User: The target is a bacterial thymidylate kinase: MTTQSRGKFITIEGTEGVGKSTNIAFIKAWFEAKNISLLHTREPGGTPFAEEIRELLLSQREEQVDAKSELLLMYAARAQHVSQKIKPALEQRQWVLCDRFSDASFAYQGAGRALGLNKLSELDQWVLEGFKPDLTILLDLPVEVGLSRAQERGPIDRFEEEKVEFFEQVRQGYLQIAQQEPERMKIVDARGSLEKVQQQIEQVLIHFYQQQVTGS

The starting nanobody, numbered sequentially, is: QVQLVESGGGLAQAGGSLRLSCAASGRSLSRYNMAWFRQPPGKEREFVAAGIWRTGKTYYADSVKGRFTISRDNAKNTVYLQMNSLKPEDTAVYYCAALLGSGFLGEDNVDYWGQGTQVTVSS

Predicted structure:
Amino acid sequence: MTTQSRGKFITIEGTEGVGKSTNIAFIKAWFEAKNISLLHTREPGGTPFAEEIRELLLSQREEQVDAKSELLLMYAARAQHVSQKIKPALEQRQWVLCDRFSDASFAYQGAGRALGLNKLSELDQWVLEGFKPDLTILLDLPVEVGLSRAQERGPIDRFEEEKVEFFEQVRQGYLQIAQQEPERMKIVDARGSLEKVQQQIEQVLIHFYQQQVTGS
Amino acid sequence: QVQLVESGGGLAQAGGSLRLSCAASGRSLSRYNMAWFRQPPGKEREFVAAGIWRTGKTYYADSVKGRFTISRDNAKNTVYLQMNSLKPEDTAVYYCAALLGSGFLGEDNVDYWGQGTQVTVSS
Repeated sequence: MTTQSRGKFITIEGTEGVGKSTNIAFIKAWFEAKNISLLHTREPGGTPFAEEIRELLLSQREEQVDAKSELLLMYAARAQHVSQKIKPALEQRQWVLCDRFSDASFAYQGAGRALGLNKLSELDQWVLEGFKPDLTILLDLPVEVGLSRAQERGPIDRFEEEKVEFFEQVRQGYLQIAQQEPERMKIVDARGSLEKVQQQIEQVLIHFYQQQVTGS
Repeated sequence: QVQLVESGGGLAQAGGSLRLSCAASGRSLSRYNMAWFRQPPGKEREFVAAGIWRTGKTYYADSVKGRFTISRDNAKNTVYLQMNSLKPEDTAVYYCAALLGSGFLGEDNVDYWGQGTQVTVSS
């Protein structure tokens, strides 16, 4: 009896302005060219219920929302998304590309005071039970460099300028994760031209794909 | 979920005008920051215009400032892009976008995309 392996779970991460949408399109085209079935999804969201939670999390409102409430809502959406969309797709041998996942929640720990690392790890373990991406592509770009490029990708409302340091702290959180899990999280230097960024992504994908095909 | 449908694209002469519409279904656009992006032939998708729902502030790419105007009609759940003084360089597929958050209004933060409408400007 042949044992069928599940699809692979790939995530893409990065702070604001790193060019995730363009590079997601490149990744999707790469998989299409190889005739690999790929489901593209995002967080928070991905299912009808999780998209309602996305609306709650991201909508602007007068009430200040407690950081614990935000984190719990994020994990509620994640639980639904993993249970109803991500895991079923993997079990049907689809590969999954998810725009952000748990790494984003951990990166924000260094920039915010939601629960602290230990409590976040407990919540993550309870909800996901060790479920993790097989590969994470981190698009790395200093936040100020991303802002200087913003004219090509969109403006920044100047009422939000004071958030630059917050997002730089988030970026440092991502880099710490990459140092701790270098086999799973691959850093892509987003400073260069789009072609050079995409060459890096392609090499990561080629290496990862070859490992899966050979069973290594 | 929000579904966005663009209309009003087509062929125009240089110097002419077109008005794009983006109708939403599923949810009211009254609390979304709204934006237009475009993808010229053979190029990456680029920012065109945005409007902030809370403040009414508008933002425009340098290439369209003074020529294009973003507006919205919350009663019709519709966002518009008035495009005047059209140039051949404005030829692209135009996408409507809705963003829940504030701050960076780039395509990485777009929550919902429309399907796109083709605009072609002949010289």

Model: All structures and outcomes here come from computational predictions of the binding interface, not from measurements.

User: How does Leu105Arg, in the binder's CDR3 loop, alter recognition of the target?

Model: The starting design has no reliable pose, so Leu105 has no clear partners. Predicted recognition worsens. The variant's placement is also uncertain, so contacts offer no explanation, and the start remains the running best.

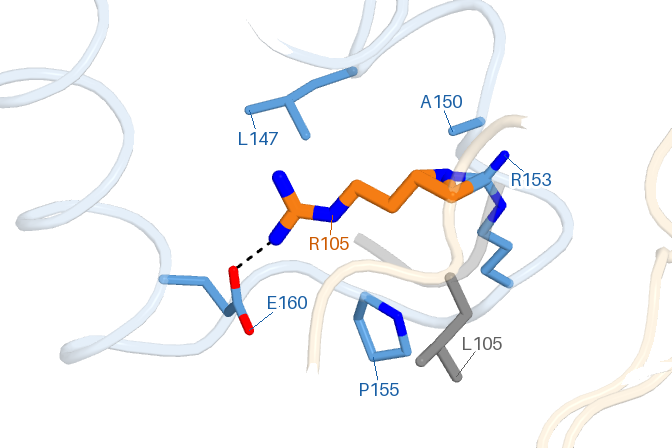
Leu105Arg near target Arg153 and Pro155, with the old side chain gray, the new one orange and target residues blue. Each close-up shows one of several predicted models, with close polar atoms joined by dashes; the text counts only contacts that most of the models share.

User: Binder Ser102 and Asp111, both in CDR3, also lack clear partners. True or false: Ser102Gly with Asp111Ser would outperform the running best.

Model: False, it is predicted to underperform. The binder still finds no convincing pose, and the mutations' effects cannot be separated.

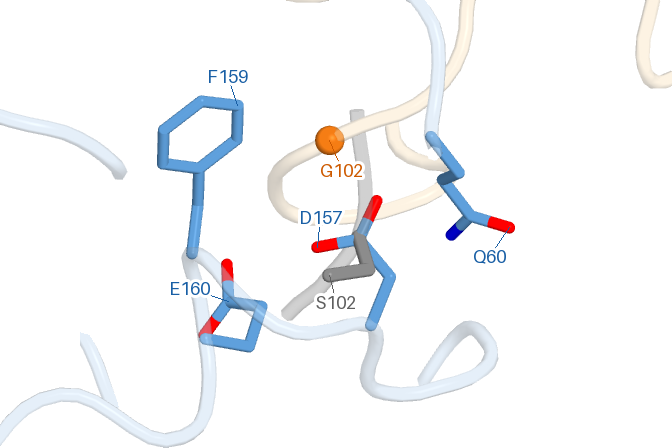
Ser102Gly near target Gln60, Asp157 and Glu160.

User: Binder Leu100's contacts in that loop are equally uncertain. Should I expect Leu100Gln with Ser102Ala to leave binding intact, or change it?

Model: Change it, for the worse, in the prediction. Without a trustworthy pose, no particular contact can be blamed.

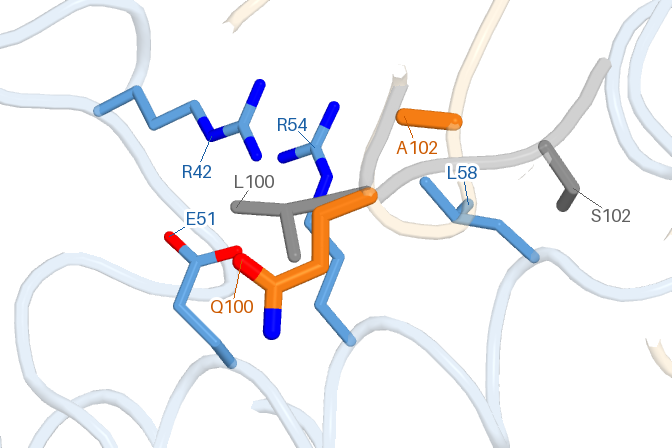
Leu100Gln and Ser102Ala near target Glu51, Arg54 and Leu58, with the old binder laid onto the new pose.

User: What is the expected outcome of Phe104Lys with Tyr112Leu, replacing two CDR3 aromatics whose partners are unknown?

Model: Probably diminished binding. Losing aromatic surface could cost packing, but the pose remains too uncertain to tell.

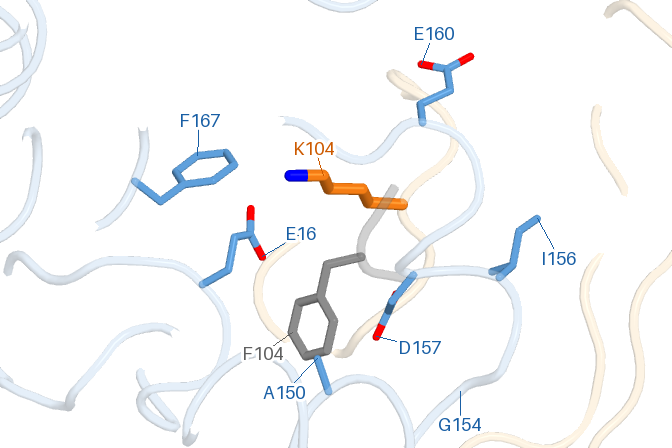
Phe104Lys near target Glu16, Ala150 and Ile156.

User: Binder Ile52, in CDR2, has no established contacts either. Does Ile52Val help or hurt?

Model: It is predicted to help, and becomes the running best. A credible pose emerges, with Val52 just grazing target Asp157. The shorter side chain may let CDR2 settle against that target loop, though so faint a contact explains little.

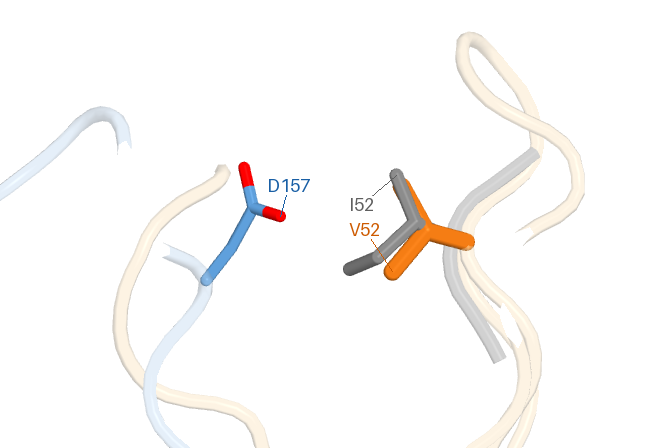
Ile52Val beside target Asp157.

User: Binder Trp53, next in CDR2, rests against target Gln60. How does Trp53Asn alter recognition?

Model: Predicted recognition is essentially unchanged, so Trp53 stays. Asn53 has no consistent partner, and binder Ser102 loses its hydrogen bond to Gln60, but binder Val52 and Tyr59 now pack against target Asp157. These changes may offset each other.

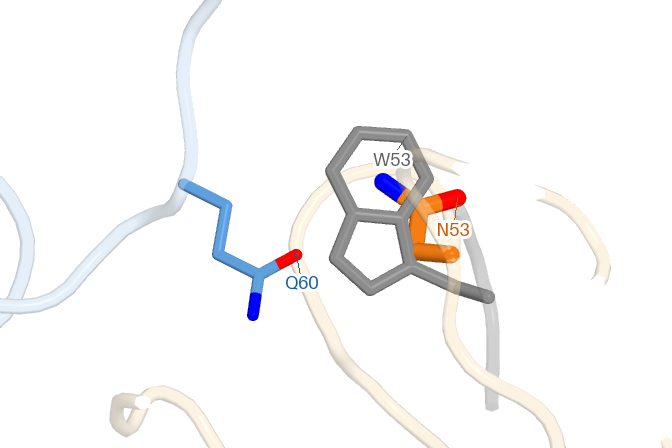
Trp53Asn beside target Gln60.

User: Binder Ser102 hydrogen-bonds to target Gln60 and Glu160, while binder Gly106 skims target Arg153, Gly154 and Pro155. True or false: Ser102Asp with Gly106Asn would outperform the running best.

Model: True, by a large predicted margin, and both are carried forward. Asp102 packs against Gln60 and forms a salt bridge with target Arg158. Asn106 lies against Arg153 and hydrogen-bonds to target Glu16 and the Ala150 backbone. Other contacts rearrange, with binder Leu100 gaining a backbone hydrogen bond to Gln60 and binder Tyr112 losing its bond to target Glu51. Charge pairing and new polar anchors plausibly secure CDR3, but neither mutation can take sole credit.

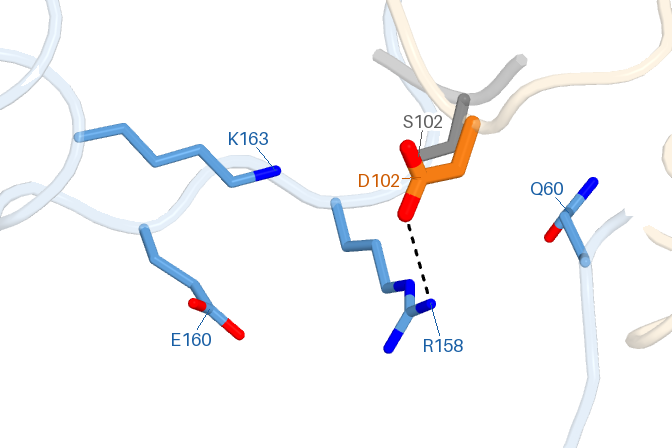
Ser102Asp near target Gln60, Arg158 and Glu160.

User: Binder Asn106 now links target Glu16, Ala150 and Arg153. Should I expect Asn106Asp to leave binding intact, or change it?

Model: Change it, much for the worse, according to the prediction. Asp106 forms a salt bridge with Arg153 but loses both hydrogen bonds, while binder Glu44 and Glu107 lose their own bridges to that arginine. Aspartate lacks the amide's hydrogen-bond donor, and its charge probably repels Glu16 and competes with the binder's other acids.

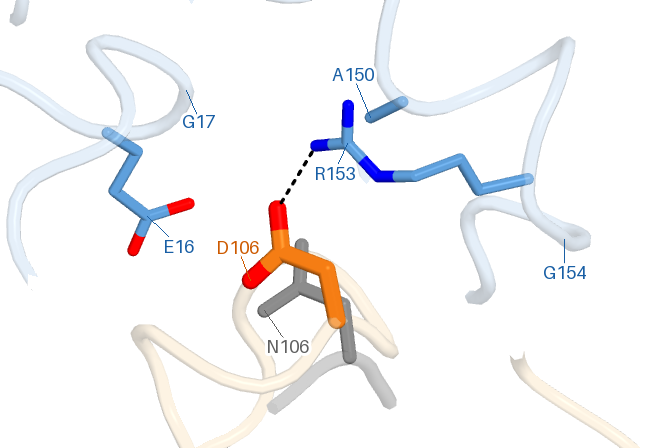
Asn106Asp among target Glu16, Ala150 and Arg153.

User: Binder Arg54, in CDR2, touches target Gln60 and pairs with Glu62, though it sits near the like-charged Arg158. Binder Asp108, in CDR3, hydrogen-bonds to target Ser21 and its backbone. What is the expected outcome of Arg54Tyr with Asp108His?

Model: Probably greatly diminished binding. The pose becomes unreliable. Removing two polar anchors likely outweighs any relief from repulsion, though their separate contributions are unknown.

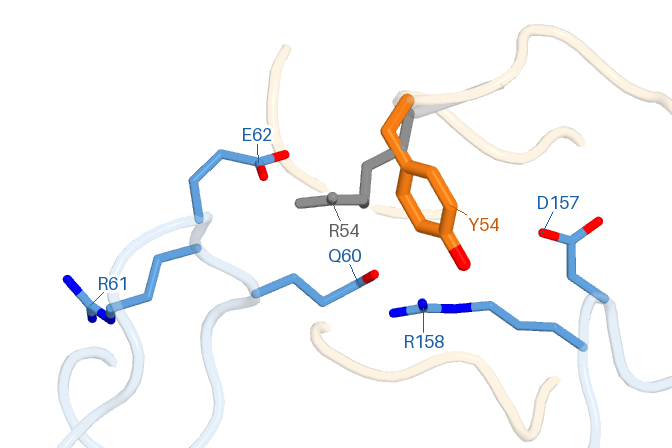
Arg54Tyr near target Gln60, Glu62 and Arg158, with the variant laid onto the earlier design's pose.

User: Binder Gly103, in CDR3, brushes target Pro155 and Ile156. Does Gly103Lys help or hurt?

Model: It hurts badly in the prediction. Lys103 finds no lasting partner. Binder Asp102 gains a hydrogen bond to target Gln60, but binder Leu100 loses one, and binder Phe104 leaves target Gln151. The loop may need glycine's small size or flexibility here.

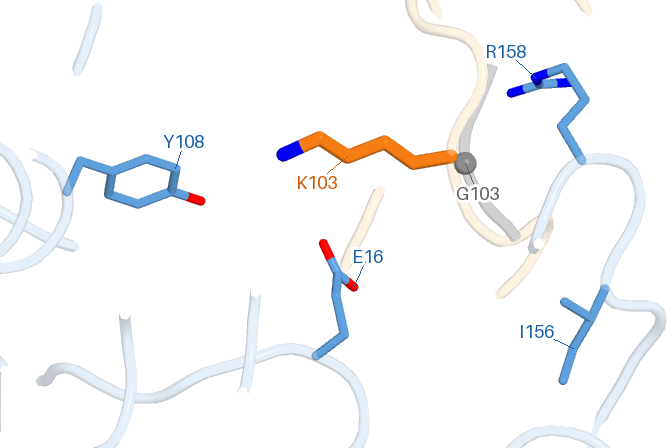
Gly103Lys near target Glu16, Ile156 and Arg158.

User: Binder Leu100 packs against target Glu55 and Leu58, with its backbone bonded to Gln60. Binder Asp102 touches Gln60 and pairs with target Arg158. How does Leu100Asn with Asp102Val alter recognition?

Model: Predicted recognition worsens sharply, and no dependable pose remains. One mutation makes a hydrophobic contact polar and the other removes a complementary charge, so either or both could be responsible.

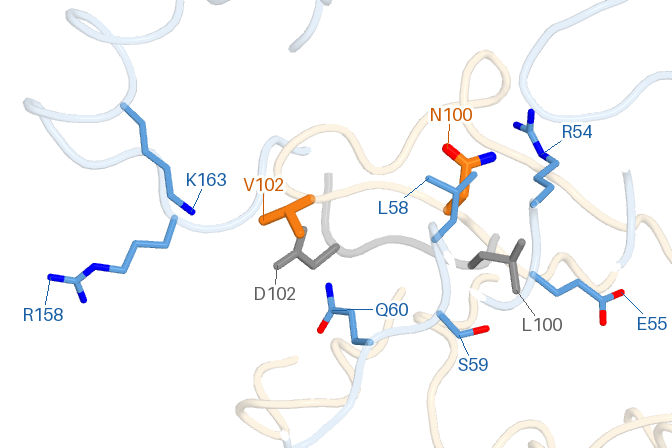
Leu100Asn and Asp102Val near target Glu55, Leu58, Gln60 and Arg158.

User: Binder Thr55, in CDR2, grazes target Asp157. Binder Phe104 nestles among target Glu16, Leu147, Ala150, Gln151 and Ile156. True or false: Thr55Phe with Phe104Tyr would outperform the running best.

Model: False, it is predicted to underperform by far. Phe55 still only grazes Asp157, while Tyr104 trades Gln151 for target Phe159. New hydrogen bonds form around target Leu58 and Gln60, but the salt bridges from binder Glu44 and Asp102 disappear. The added hydroxyl may suit this largely nonpolar pocket poorly, although Phe55 could also be responsible.

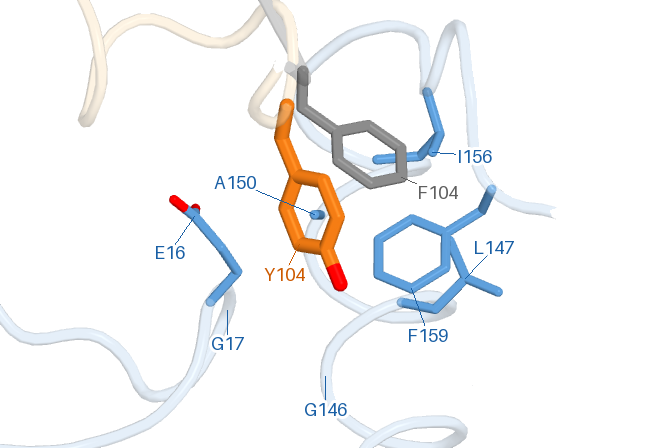
Phe104Tyr among target Leu147, Ala150, Ile156 and Phe159.

User: Binder Val52 packs against target Asp157. Should I expect Val52Thr to leave binding intact, or change it?

Model: Change it, for the better, in the prediction, making this the running best. Thr52 keeps the same packing, so contacts alone do not explain the gain. Threonine has roughly valine's shape, and its hydroxyl may be more comfortable beside a charged aspartate.

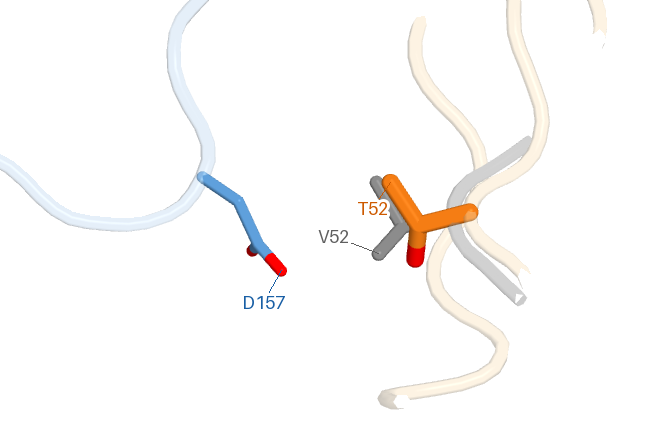
Val52Thr beside target Asp157.

User: Binder Lys57, in CDR2, forms a salt bridge with target Asp157. What is the expected outcome of Lys57Arg?

Model: Probably unchanged binding, so Lys57 stays. Arg57 keeps the bridge, and binder Trp53 picks up contact with target Gln60. Either positive side chain seems adequate.

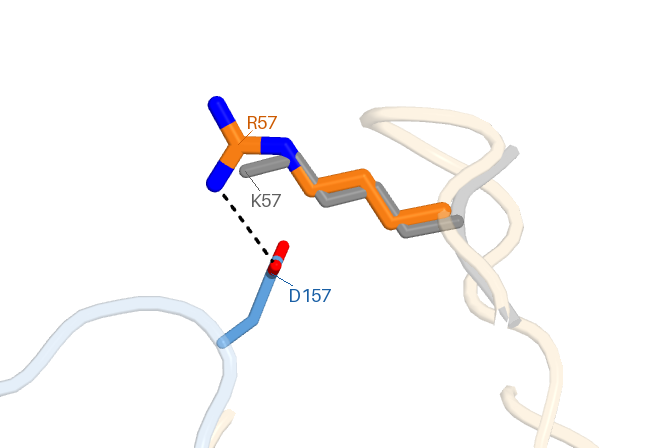
Lys57Arg beside target Asp157.

User: Binder Leu105 now rests on target Pro155, and their backbones share a hydrogen bond. In this setting, does Leu105Arg help or hurt?

Model: It is predicted to hurt greatly. The pose shifts, and Arg105 lies against target Glu152 instead. Binder Asp108 gains hydrogen bonds to the target backbone, but binder Phe47 leaves target Gly154 and Pro155, and binder Glu44 loses its bridge to Arg153. Leucine's nonpolar fit against the proline probably helps position the binder.

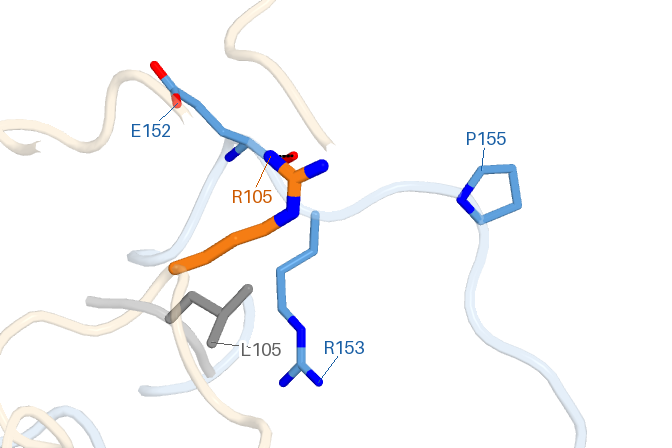
Leu105Arg near target Glu152, Arg153 and Pro155.

User: Binder Lys57 still pairs with target Asp157, and binder Leu100 still contacts target Glu55, Leu58 and Gln60. How does Lys57Arg with Leu100Asp alter recognition?

Model: Predicted recognition worsens greatly, leaving no reliable pose. Because Lys57Arg alone makes little difference, Leu100Asp is the likely cause. It gives up hydrophobic packing against Leu58 and brings a negative charge toward Glu55.

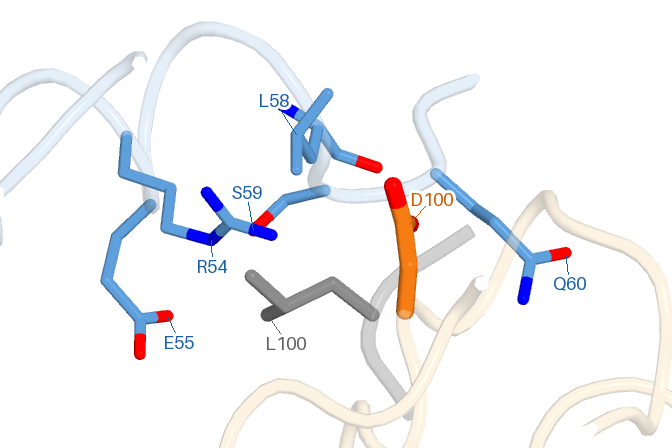
Leu100Asp near target Glu55, Leu58 and Gln60, with the variant laid onto the earlier design's pose.

User: Which design is best overall?

Model: The one carrying Ile52Thr, Ser102Asp and Gly106Asn. It is predicted to bind far better than the start, with moderate confidence in its interface.

Its sequence is: QVQLVESGGGLAQAGGSLRLSCAASGRSLSRYNMAWFRQPPGKEREFVAAGTWRTGKTYYADSVKGRFTISRDNAKNTVYLQMNSLKPEDTAVYYCAALLGDGFLNEDNVDYWGQGTQVTVSS

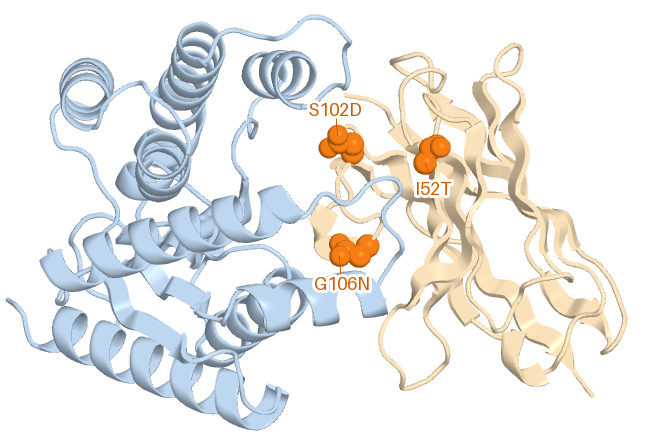
The final complex, with the target pale blue, the binder pale orange and side chains that differ from the start as orange spheres.

User: What does this target want from a binder?

Model: The predictions favor hydrophobic CDR3 contacts surrounded by well-matched polar ones. Binder Leu100 covers target Leu58, Phe104 sits among target Leu147, Ala150 and Ile156, and Leu105 joins framework Phe47 on target Pro155. Glycine is preferred to lysine at binder position 103.

Around target Asp157, they favor a small polar threonine at binder position 52 and either lysine or arginine at 57, alongside hydrogen bonds from binder Thr55 and Tyr59. Target Arg153 pairs with binder Glu44 and Glu107, with a neutral amide preferred at binder position 106. Binder Asp102 against target Gln60, Arg54 against target Glu62 and Asp108 against target Ser21 also look worth keeping, though none is changed in isolation.

The predictions argue against charging binder positions 100, 103 or 105, and against an acid at 106, where a new salt bridge comes at the cost of several existing contacts.